The target is a bacterial YkgJ family cysteine cluster protein, or possibly one domain of it. Its site combines loops, strands and helices, with aromatic side chains among charged and polar ones.

Target sequence: MRRRKDDEPPVPEDCTTCGACCFSTLPEYIRVFGIDHERMDDTAQALTHFVGNRCFMKIEDGHCAALRLDPVEGRFLCSIYAMRPDCCRALDRGSGACRGELHEKRERPLIALERLRRG

Starting minibinder, 73 residues: QSLREKLRRIAGNDEALARFFAGLMRRSRLSNSARQRRFFMRVETVLARQYPGNLARIDAAADRVMDLYEELQ

The two are predicted to dock like this:
């Protein structure tokens, strides 16, 4: 099924101003395979959790626990960018998956920034 | 025979590969969840190297290994 491009928000050139694909409430959102986990240091591994025998990034406050929000600059920075799971590495800016995440979740990063600015 | 030689003989046969690892996990007598998690992560690492860059295939293979392992229990 083809989605209409006219209704999609534009993808920012700088992903640190977007953050949408790191937002989810699902505890099994970002899969961490053994090769990903092996690449992580102790701090990054502490941001993961297991559901049964499968490993995932922890989800906190509606987004990946590794995502750091800067309410002053309005930026979203992965604290483990260099060692992030391959599924995050494979998500190309401007791809169908990228645009779909932005379309579905565009308000979530903005709401999260506003909460931090008030608190 | 080496693990690398065995893997080479069944390369490209996803079901045979999954059965090999499920059997290996069973024979390893993994007595607690921490040991199962560590061993399964090693299996996932090997699967990732078998199908470099093919995340969907790696995920499906890992799921198939765990499904088969649970059947053997």
């Amino acid at each position: 099924m083809r989605r209409r491009k006219d209704d999609e928000p534009p993808v920012p050139e700088d992903c640190t101003t977007c953050g949408a694909c790191c937002f989810s409430t699902l505890p099994e959102y970002i899969r961490v395979f053994g090769i990903d986990h092996e690449r992580m240091d102790d701090t990054a591994q502490a941001l993961t959790h297991f559901v049964g025998n499968r490993c995932f990034m922890k989800i906190e406050d509606g987004h990946c626990a590794a995502l750091r929000l800067d309410p002053v600059e309005g930026r979203f920075l992965c604290s483990i960018y260099a060692m992030r799971p391959d599924c995050c590495r494979a998500l190309d800016r401007g791809s169908g998956a990228c645009r779909g995440e932005l379309h579905e979740k565009r308000e979530r990063p903005l709401i999260a920034l506003e909460r931090l600015r008030r608190g | 025979q080496s693990l690398r030689e065995k893997l080479r003989r069944i390369a490209g046969n996803d079901e045979a590969l999954a059965r090999f690892f499920a059997g290996l996990m069973r024979r390893s007598r993994l007595s607690n969840s921490a040991r199962q998690r560590r061993f399964f992560m090693r299996v996932e690492t090997v699967l990732a190297r078998q199908y470099p860059g093919n995340l969907a295939r790696i995920d499906a293979a890992a799921d198939r290994v765990m499904d088969l392992y649970e059947e053997l229990q």

All structures here are computed, and each effect on binding is a judgement drawn from a model's assessment of the interface, not a measurement. Each step modifies the best design so far and is compared with it. Substituted residues and numbered helices belong to the binder.

## Step 1: Larger hydrophobes

What does p.Arg37Tyr/p.Glu44Leu/p.Thr45Leu do in helix 3, where the original residues hydrogen-bond to the target backbone at Gly52, Gly34 and Ile35, respectively?

Prediction: Predicted affinity is far lower, and the binder cannot be placed reliably. Leucine side chains cannot hydrogen-bond, which may contribute.

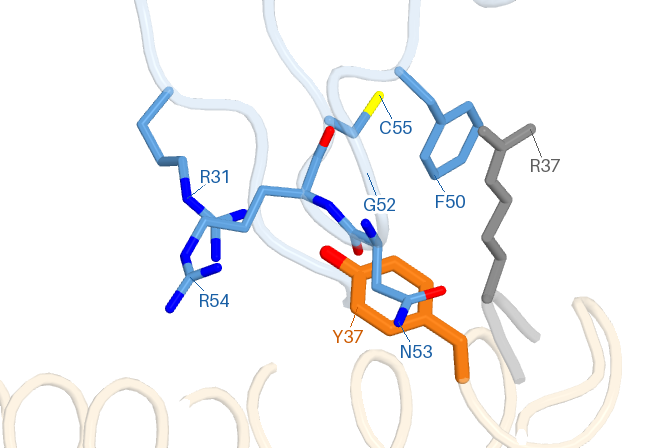
p.Arg37Tyr overlaid on the earlier pose near target Phe50, Gly52 and Asn53, with the old side chain gray, the new orange and the target blue. The close-ups each come from a single predicted structure, whose polar contacts are dashed; some don't hold up in repeat predictions, and the text doesn't count them.

## Step 2: Lysine, proline, alanine

Binder Glu44 forms a salt bridge with target Arg31, Leu55 rests against target Asp86 and Cys87, and Arg49 has no steady partner. How does p.Glu44Lys/p.Arg49Pro/p.Leu55Ala fare?

Prediction: Much lower predicted affinity, with no dependable pose. Lysine may repel target Arg31, and proline may distort helix 3.

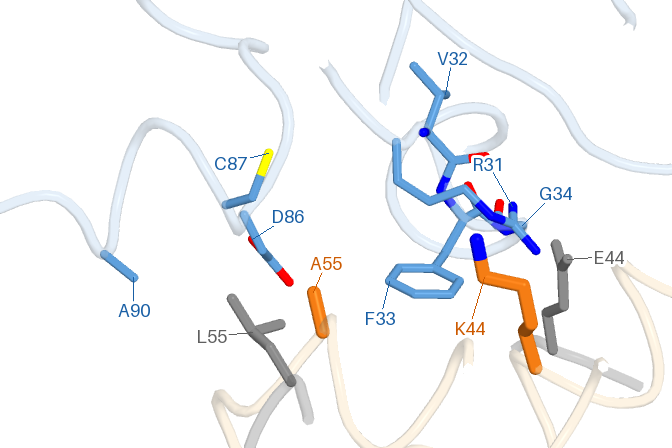
p.Glu44Lys/p.Leu55Ala overlaid on the earlier pose near target Arg31, Asp86 and Cys87.

## Step 3: An aromatic ring

In helix 4, Leu55 touches target Asp86 and Cys87, and Asp59 meets target Phe33; Leu24 in helix 2 has no lasting contact. What about p.Leu24Met/p.Leu55Phe/p.Asp59Ala?

Prediction: Predicted affinity is higher, and all three carry forward. Phe55 additionally reaches target Phe33 and Ala90, Ala59 keeps its contact, and binder Asp63 gains a salt bridge to target Arg31. A broader side chain and less charge plausibly suit this aromatic patch.

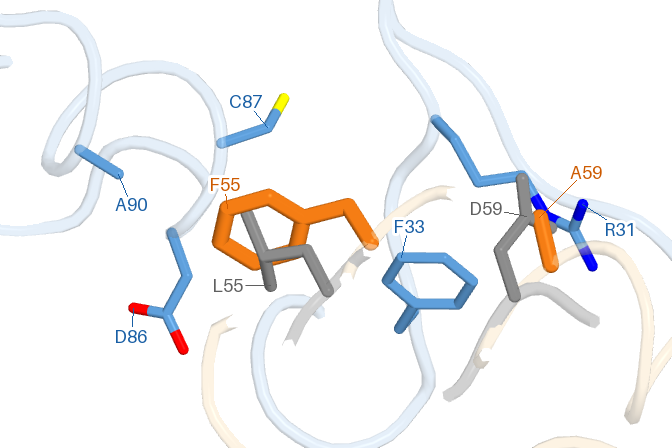
p.Leu55Phe/p.Asp59Ala beside target Phe33, Asp86, Cys87 and Ala90.

## Step 4: Three packing residues

Met41 lies against target Gly34, His37 and Phe50, while Ile58 and Ala59 touch target Phe33. What follows from p.Met41Lys/p.Ile58Met/p.Ala59Thr?

Prediction: Predicted affinity falls sharply, and the pose is uncertain. Burying lysine's charge could be costly.

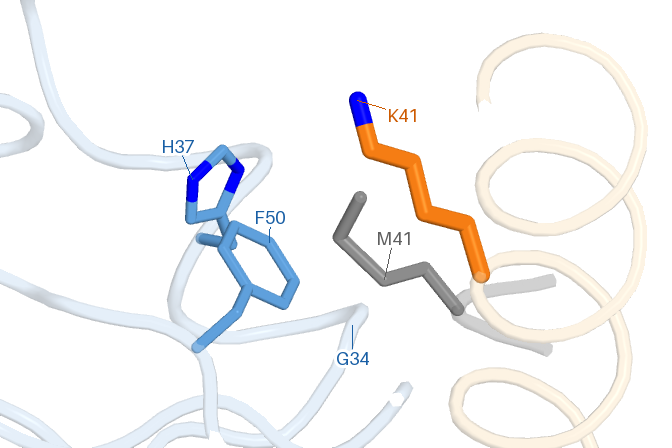
p.Met41Lys overlaid on the earlier pose near target Gly34, His37 and Phe50.

## Step 5: Relocating an arginine

Gln36 grazes target Asn53, Arg37 contacts target Phe50, Gly52 and Asn53, and Phe55 covers the target's Phe33 patch. How does p.Gln36Asn/p.Arg37Gln/p.Phe55Arg compare?

Prediction: It has far lower predicted affinity. Gln37 loses target Asn53, and Arg55 retains only target Asp86, suggesting that a nearby opposite charge cannot replace the ring's packing.

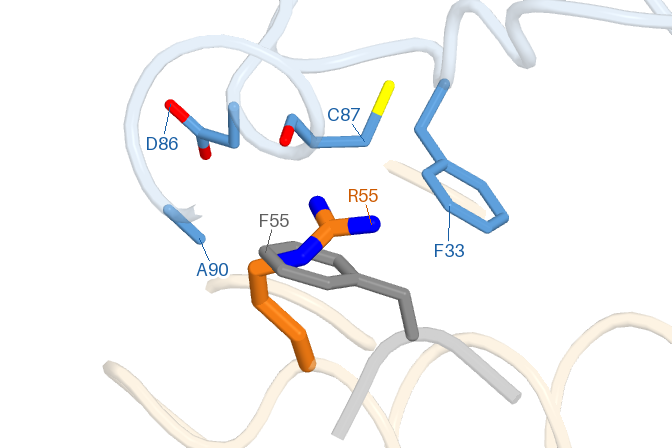
p.Phe55Arg beside target Phe33 and Asp86.

## Step 6: Two acids

Glu44 and Asp63 both pair with target Arg31. What happens with p.Glu44Arg/p.Asp63Pro?

Prediction: Predicted affinity is much lower, and no trustworthy pose emerges. Likely causes are the loss of both acids and a proline within helix 4.

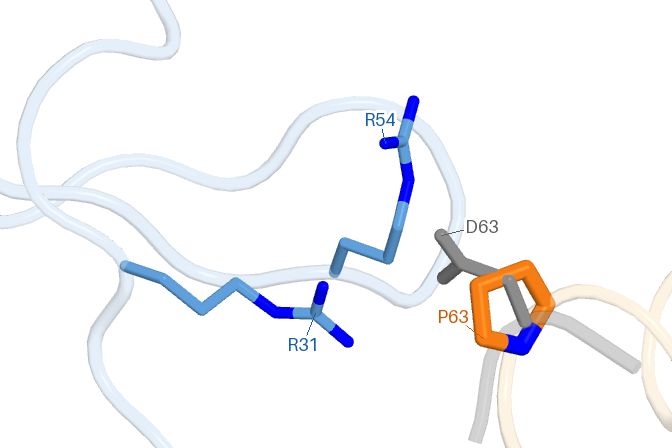
p.Asp63Pro overlaid on the earlier pose near target Arg31 and Arg54.

## Step 7: Helices 2 and 3

Gly23 has no steady partner, Ser33 brushes target Asn53, and Met41 meets target Gly34, His37 and Phe50. Where does p.Gly23Glu/p.Ser33Ala/p.Met41Leu lead?

Prediction: To higher predicted affinity, so all three stay. The contacts are unchanged and do not explain the gain, though replacing glycine and serine may steady the helices.

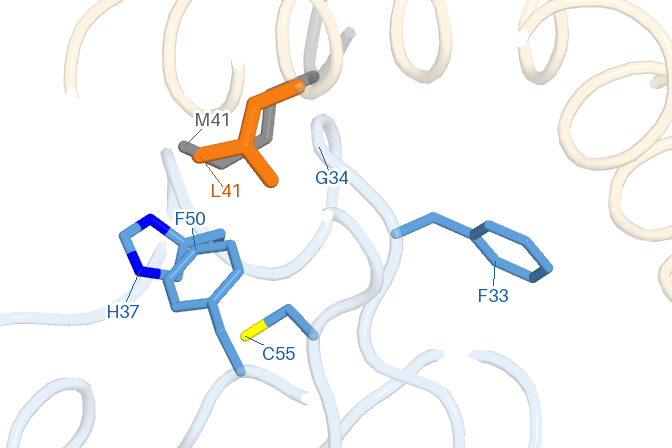
p.Met41Leu beside target Gly34, His37 and Phe50.

## Step 8: Across the interface

Arg37 touches target Phe50 and Asn53, Phe55 covers the target's Phe33 patch, and Asp63 bridges target Arg31 and Arg54. What does p.Arg37Gln/p.Phe55Leu/p.Asp63Pro bring?

Prediction: A large drop in predicted affinity. Gln37 loses target Asn53, Leu55 keeps only target Phe33, and Pro63 has no stable contact. Lost packing and charge pairing probably add up.

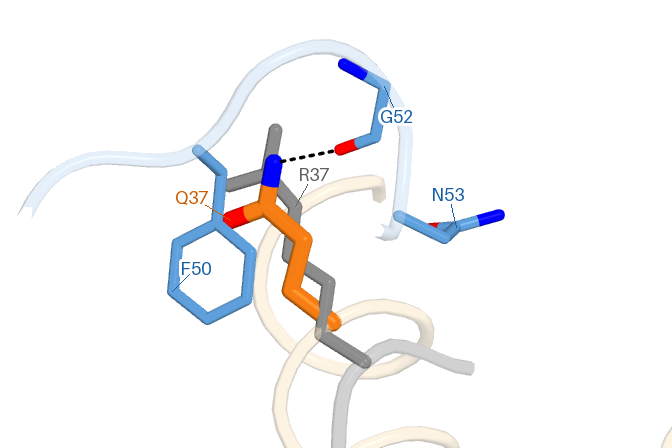
p.Arg37Gln beside target Phe50, Gly52 and Asn53.

## Step 9: A bigger ring

Arg37 and Phe55 have those same partners, and Arg49 skims target Ile35 and Glu38. What about p.Arg37Gln/p.Arg49Met/p.Phe55Trp?

Prediction: Predicted affinity is lower. Gln37 keeps arginine's contacts, but Met49 has no steady partner, Trp55 misses target Cys87, and binder Thr45 loses its packing against target Ile35. Tryptophan may fit the patch less well.

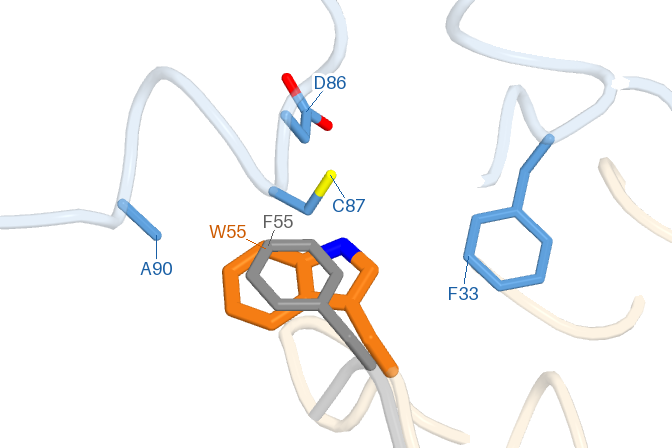
p.Phe55Trp beside target Phe33, Cys87 and Ala90.

## Step 10: Two valines

Arg26 in helix 2 makes no regular contact, while Phe40 in helix 3 leans on target Asn53. How does p.Arg26Val/p.Phe40Val fare?

Prediction: Predicted affinity rises, and both are kept. Val40 still touches target Asn53, while binder Asp63 loses its bridge to target Arg31. A large ring seems unnecessary here, but the contacts leave the gain unexplained.

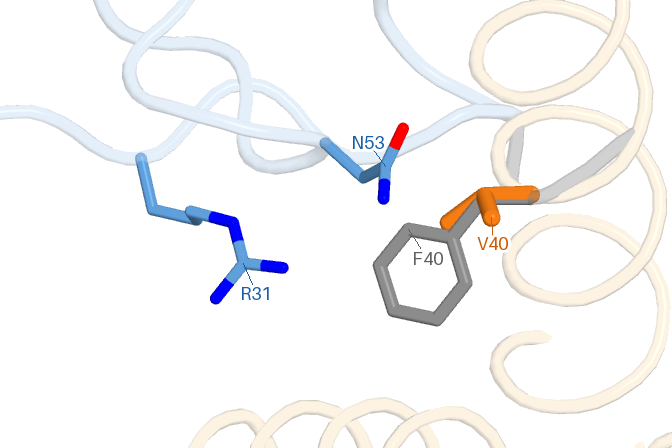
p.Phe40Val beside target Arg31 and Asn53.

## Step 11: Added polarity

Gln36 hydrogen-bonds to target Asn53, Ala48 touches target Ile35, and Ala62 just reaches target Arg31. What does p.Gln36Arg/p.Ala48Ser/p.Ala62Ser do?

Prediction: Predicted affinity is about the same, so none is kept. Arg36 loses the hydrogen bond, and the serines preserve the alanines' contacts. Binder Asp63 regains target Arg31, perhaps compensating.

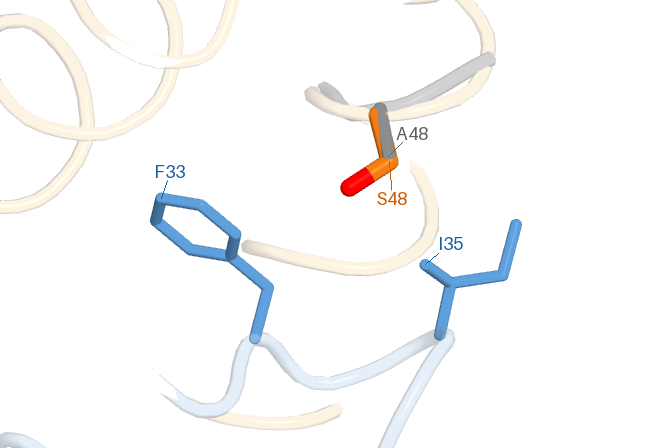
p.Ala48Ser beside target Phe33 and Ile35.

## Step 12: Shifting charges

Arg37 meets target Phe50, Gly52 and Asn53, Ile58 touches target Phe33, and Asp63 pairs with target Arg54. What comes of p.Arg37Glu/p.Ile58Leu/p.Asp63Asn?

Prediction: Far lower predicted affinity. Glu37 keeps only target Phe50, and Leu58 leaves target Phe33. New contacts, including hydrogen bonds from Asn63 to target Arg31 and Arg54, apparently cannot make up the difference.

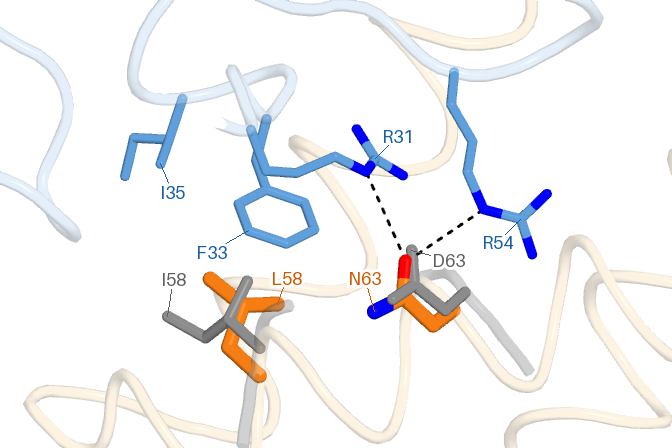
p.Ile58Leu/p.Asp63Asn near target Arg31, Phe33 and Arg54, with the old binder overlaid on the new pose.

## Step 13: A shorter acid

Glu44 engages target Arg31, Phe33 and Gly34, Phe55 covers the target's Phe33 patch, and Met66 grazes target Asn53. How does p.Glu44Asp/p.Phe55Ile/p.Met66Arg compare?

Prediction: Predicted affinity drops steeply, leaving no reliable pose. Aspartate may be too short to reach glutamate's partners, though the ring is lost too.

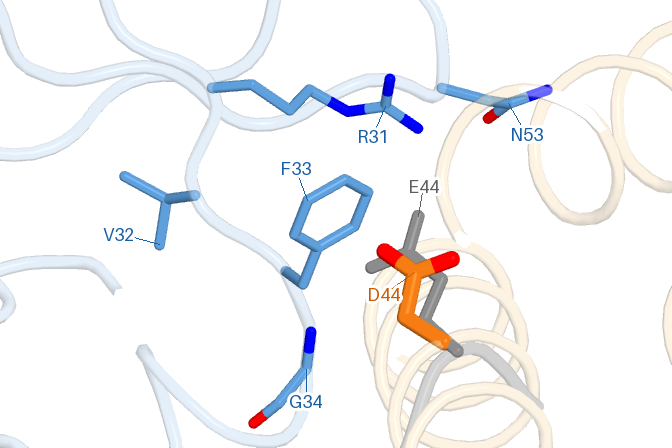
p.Glu44Asp beside target Arg31, Phe33 and Gly34.

## Step 14: Revisiting a pair

With Gln36 bonded to target Asn53 and Ala48 against target Ile35, what does p.Gln36Arg/p.Ala48Ser do alone?

Prediction: Predicted affinity is essentially unchanged, and the pair is set aside. Arg36 only brushes its partner while Ser48 holds its contact, so the Gln36 hydrogen bond looks dispensable.

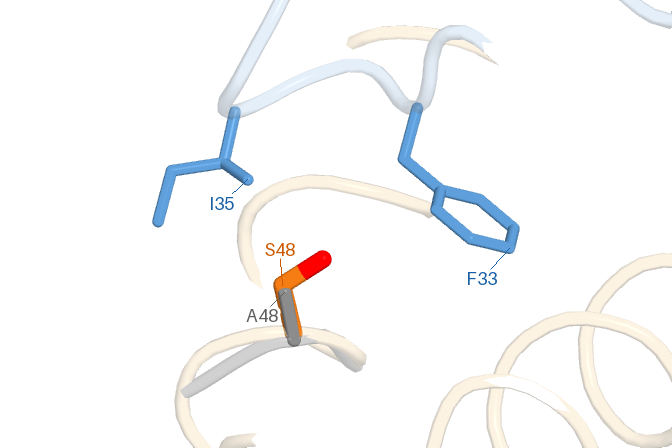
p.Ala48Ser near target Phe33 and Ile35.

## Step 15: Along helix 3

Ala33 skims target Asn53, Glu44 pairs with target Arg31, and Ala48 meets target Ile35. What about p.Ala33Val/p.Glu44Lys/p.Ala48His?

Prediction: Predicted affinity is much lower, with the binder's placement unresolved. Charge reversal is a likely cause, and histidine may crowd target Ile35.

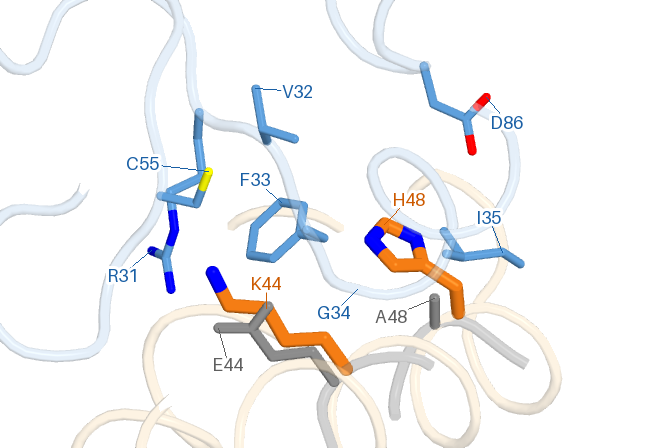
p.Glu44Lys/p.Ala48His overlaid on the earlier pose near target Arg31 and Ile35.

## Step 16: Around an asparagine

Target Asn53 hydrogen-bonds with binder Gln36 and lightly touches binder Met66. What follows from p.Gln36Arg/p.Met66Ser?

Prediction: Lower predicted affinity, despite new hydrogen bonds from binder Ser66 and Glu70 to that asparagine. Arg36 is tolerated in steps 11 and 14, so suspicion falls on losing methionine, though the contacts do not show why.

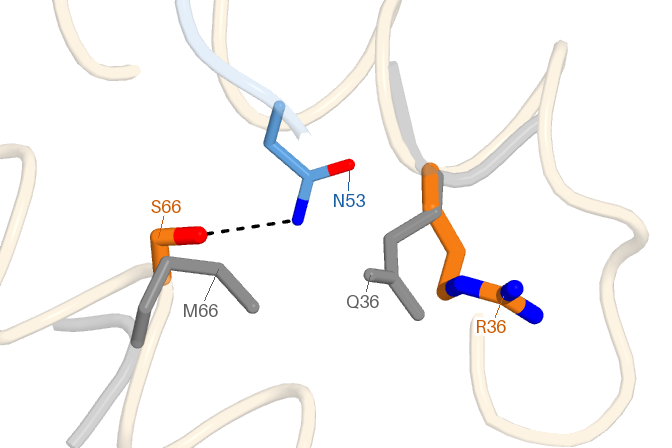
p.Gln36Arg/p.Met66Ser beside target Asn53.

## Step 17: Glutamine, lysine, tyrosine

Arg37, Glu44 and Phe55 contact the target around Phe50, Arg31 and Phe33, respectively. How does p.Arg37Gln/p.Glu44Lys/p.Phe55Tyr fare?

Prediction: Predicted affinity is far lower, without a credible pose. As in the other Lys44 variants, repulsion from target Arg31 is plausible.

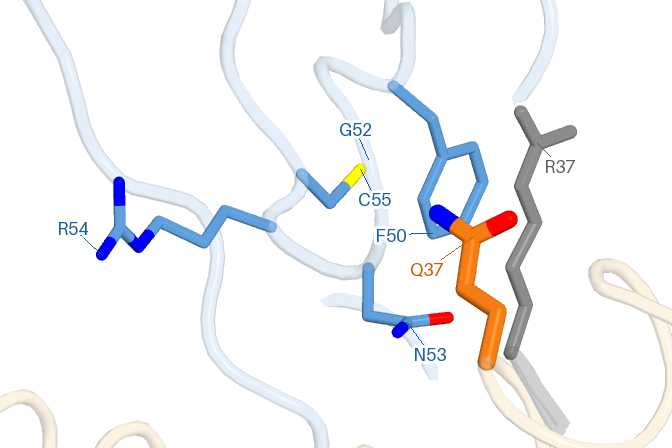
p.Arg37Gln overlaid on the earlier pose near target Phe50, Gly52 and Asn53.

## Step 18: Proline, methionine, glutamate

Arg37 bonds to target Gly52, Phe55 spans the target's Phe33 patch, and Asp63 pairs with target Arg54. What does p.Arg37Pro/p.Phe55Met/p.Asp63Glu bring?

Prediction: Much lower predicted affinity. Glu63 preserves the salt bridge, but Pro37 touches only target Phe50 and Met55 only target Phe33. Reduced packing and a strained helix 3 may both matter.

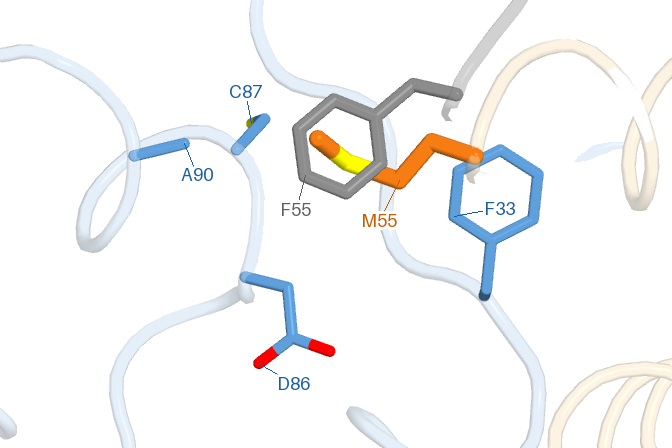
p.Phe55Met beside target Phe33, Asp86, Cys87 and Ala90.

## What the predictions favor

The best design overall comes from step 10, with far higher predicted affinity than the start and a confidently modelled interface. It carries p.Gly23Glu/p.Leu24Met/p.Arg26Val/p.Ser33Ala/p.Phe40Val/p.Met41Leu/p.Leu55Phe/p.Asp59Ala.

Final sequence: QSLREKLRRIAGNDEALARFFAEMMVRSRLSNAARQRRFVLRVETVLARQYPGNFARIAAAADRVMDLYEELQ

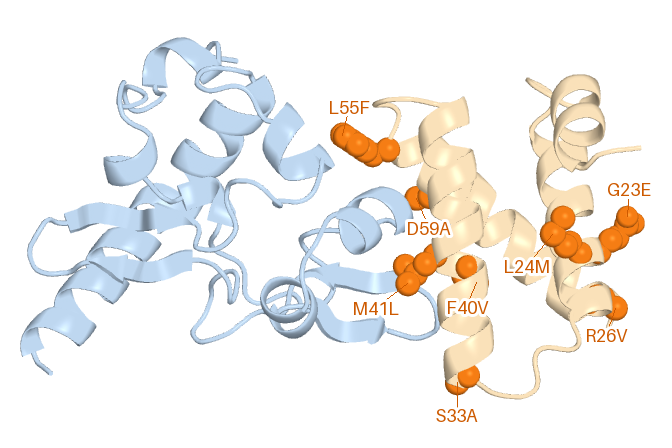
The final complex, with the target pale blue, the binder pale orange and substituted side chains as orange spheres.

Because substitutions come in groups, individual preferences are inferences. On helix 3, the predictions favor Glu44 to reach target Arg31 and the Gly34 backbone, Arg37 along target Phe50 and Gly52, and a hydrophobe such as Leu41 against target His37 and Phe50. Thr45 and a small residue at 48 suit target Ile35, while valine suffices at 40.

On helix 4, they favor Phe55, Ile58 and Ala59 around target Phe33, Asp63 opposite target Arg54, and keeping Met66. They disfavor prolines in these helices, positive charge at binder positions 41, 44 or 55, and replacing Arg37, Glu44 or Phe55, even with similar side chains.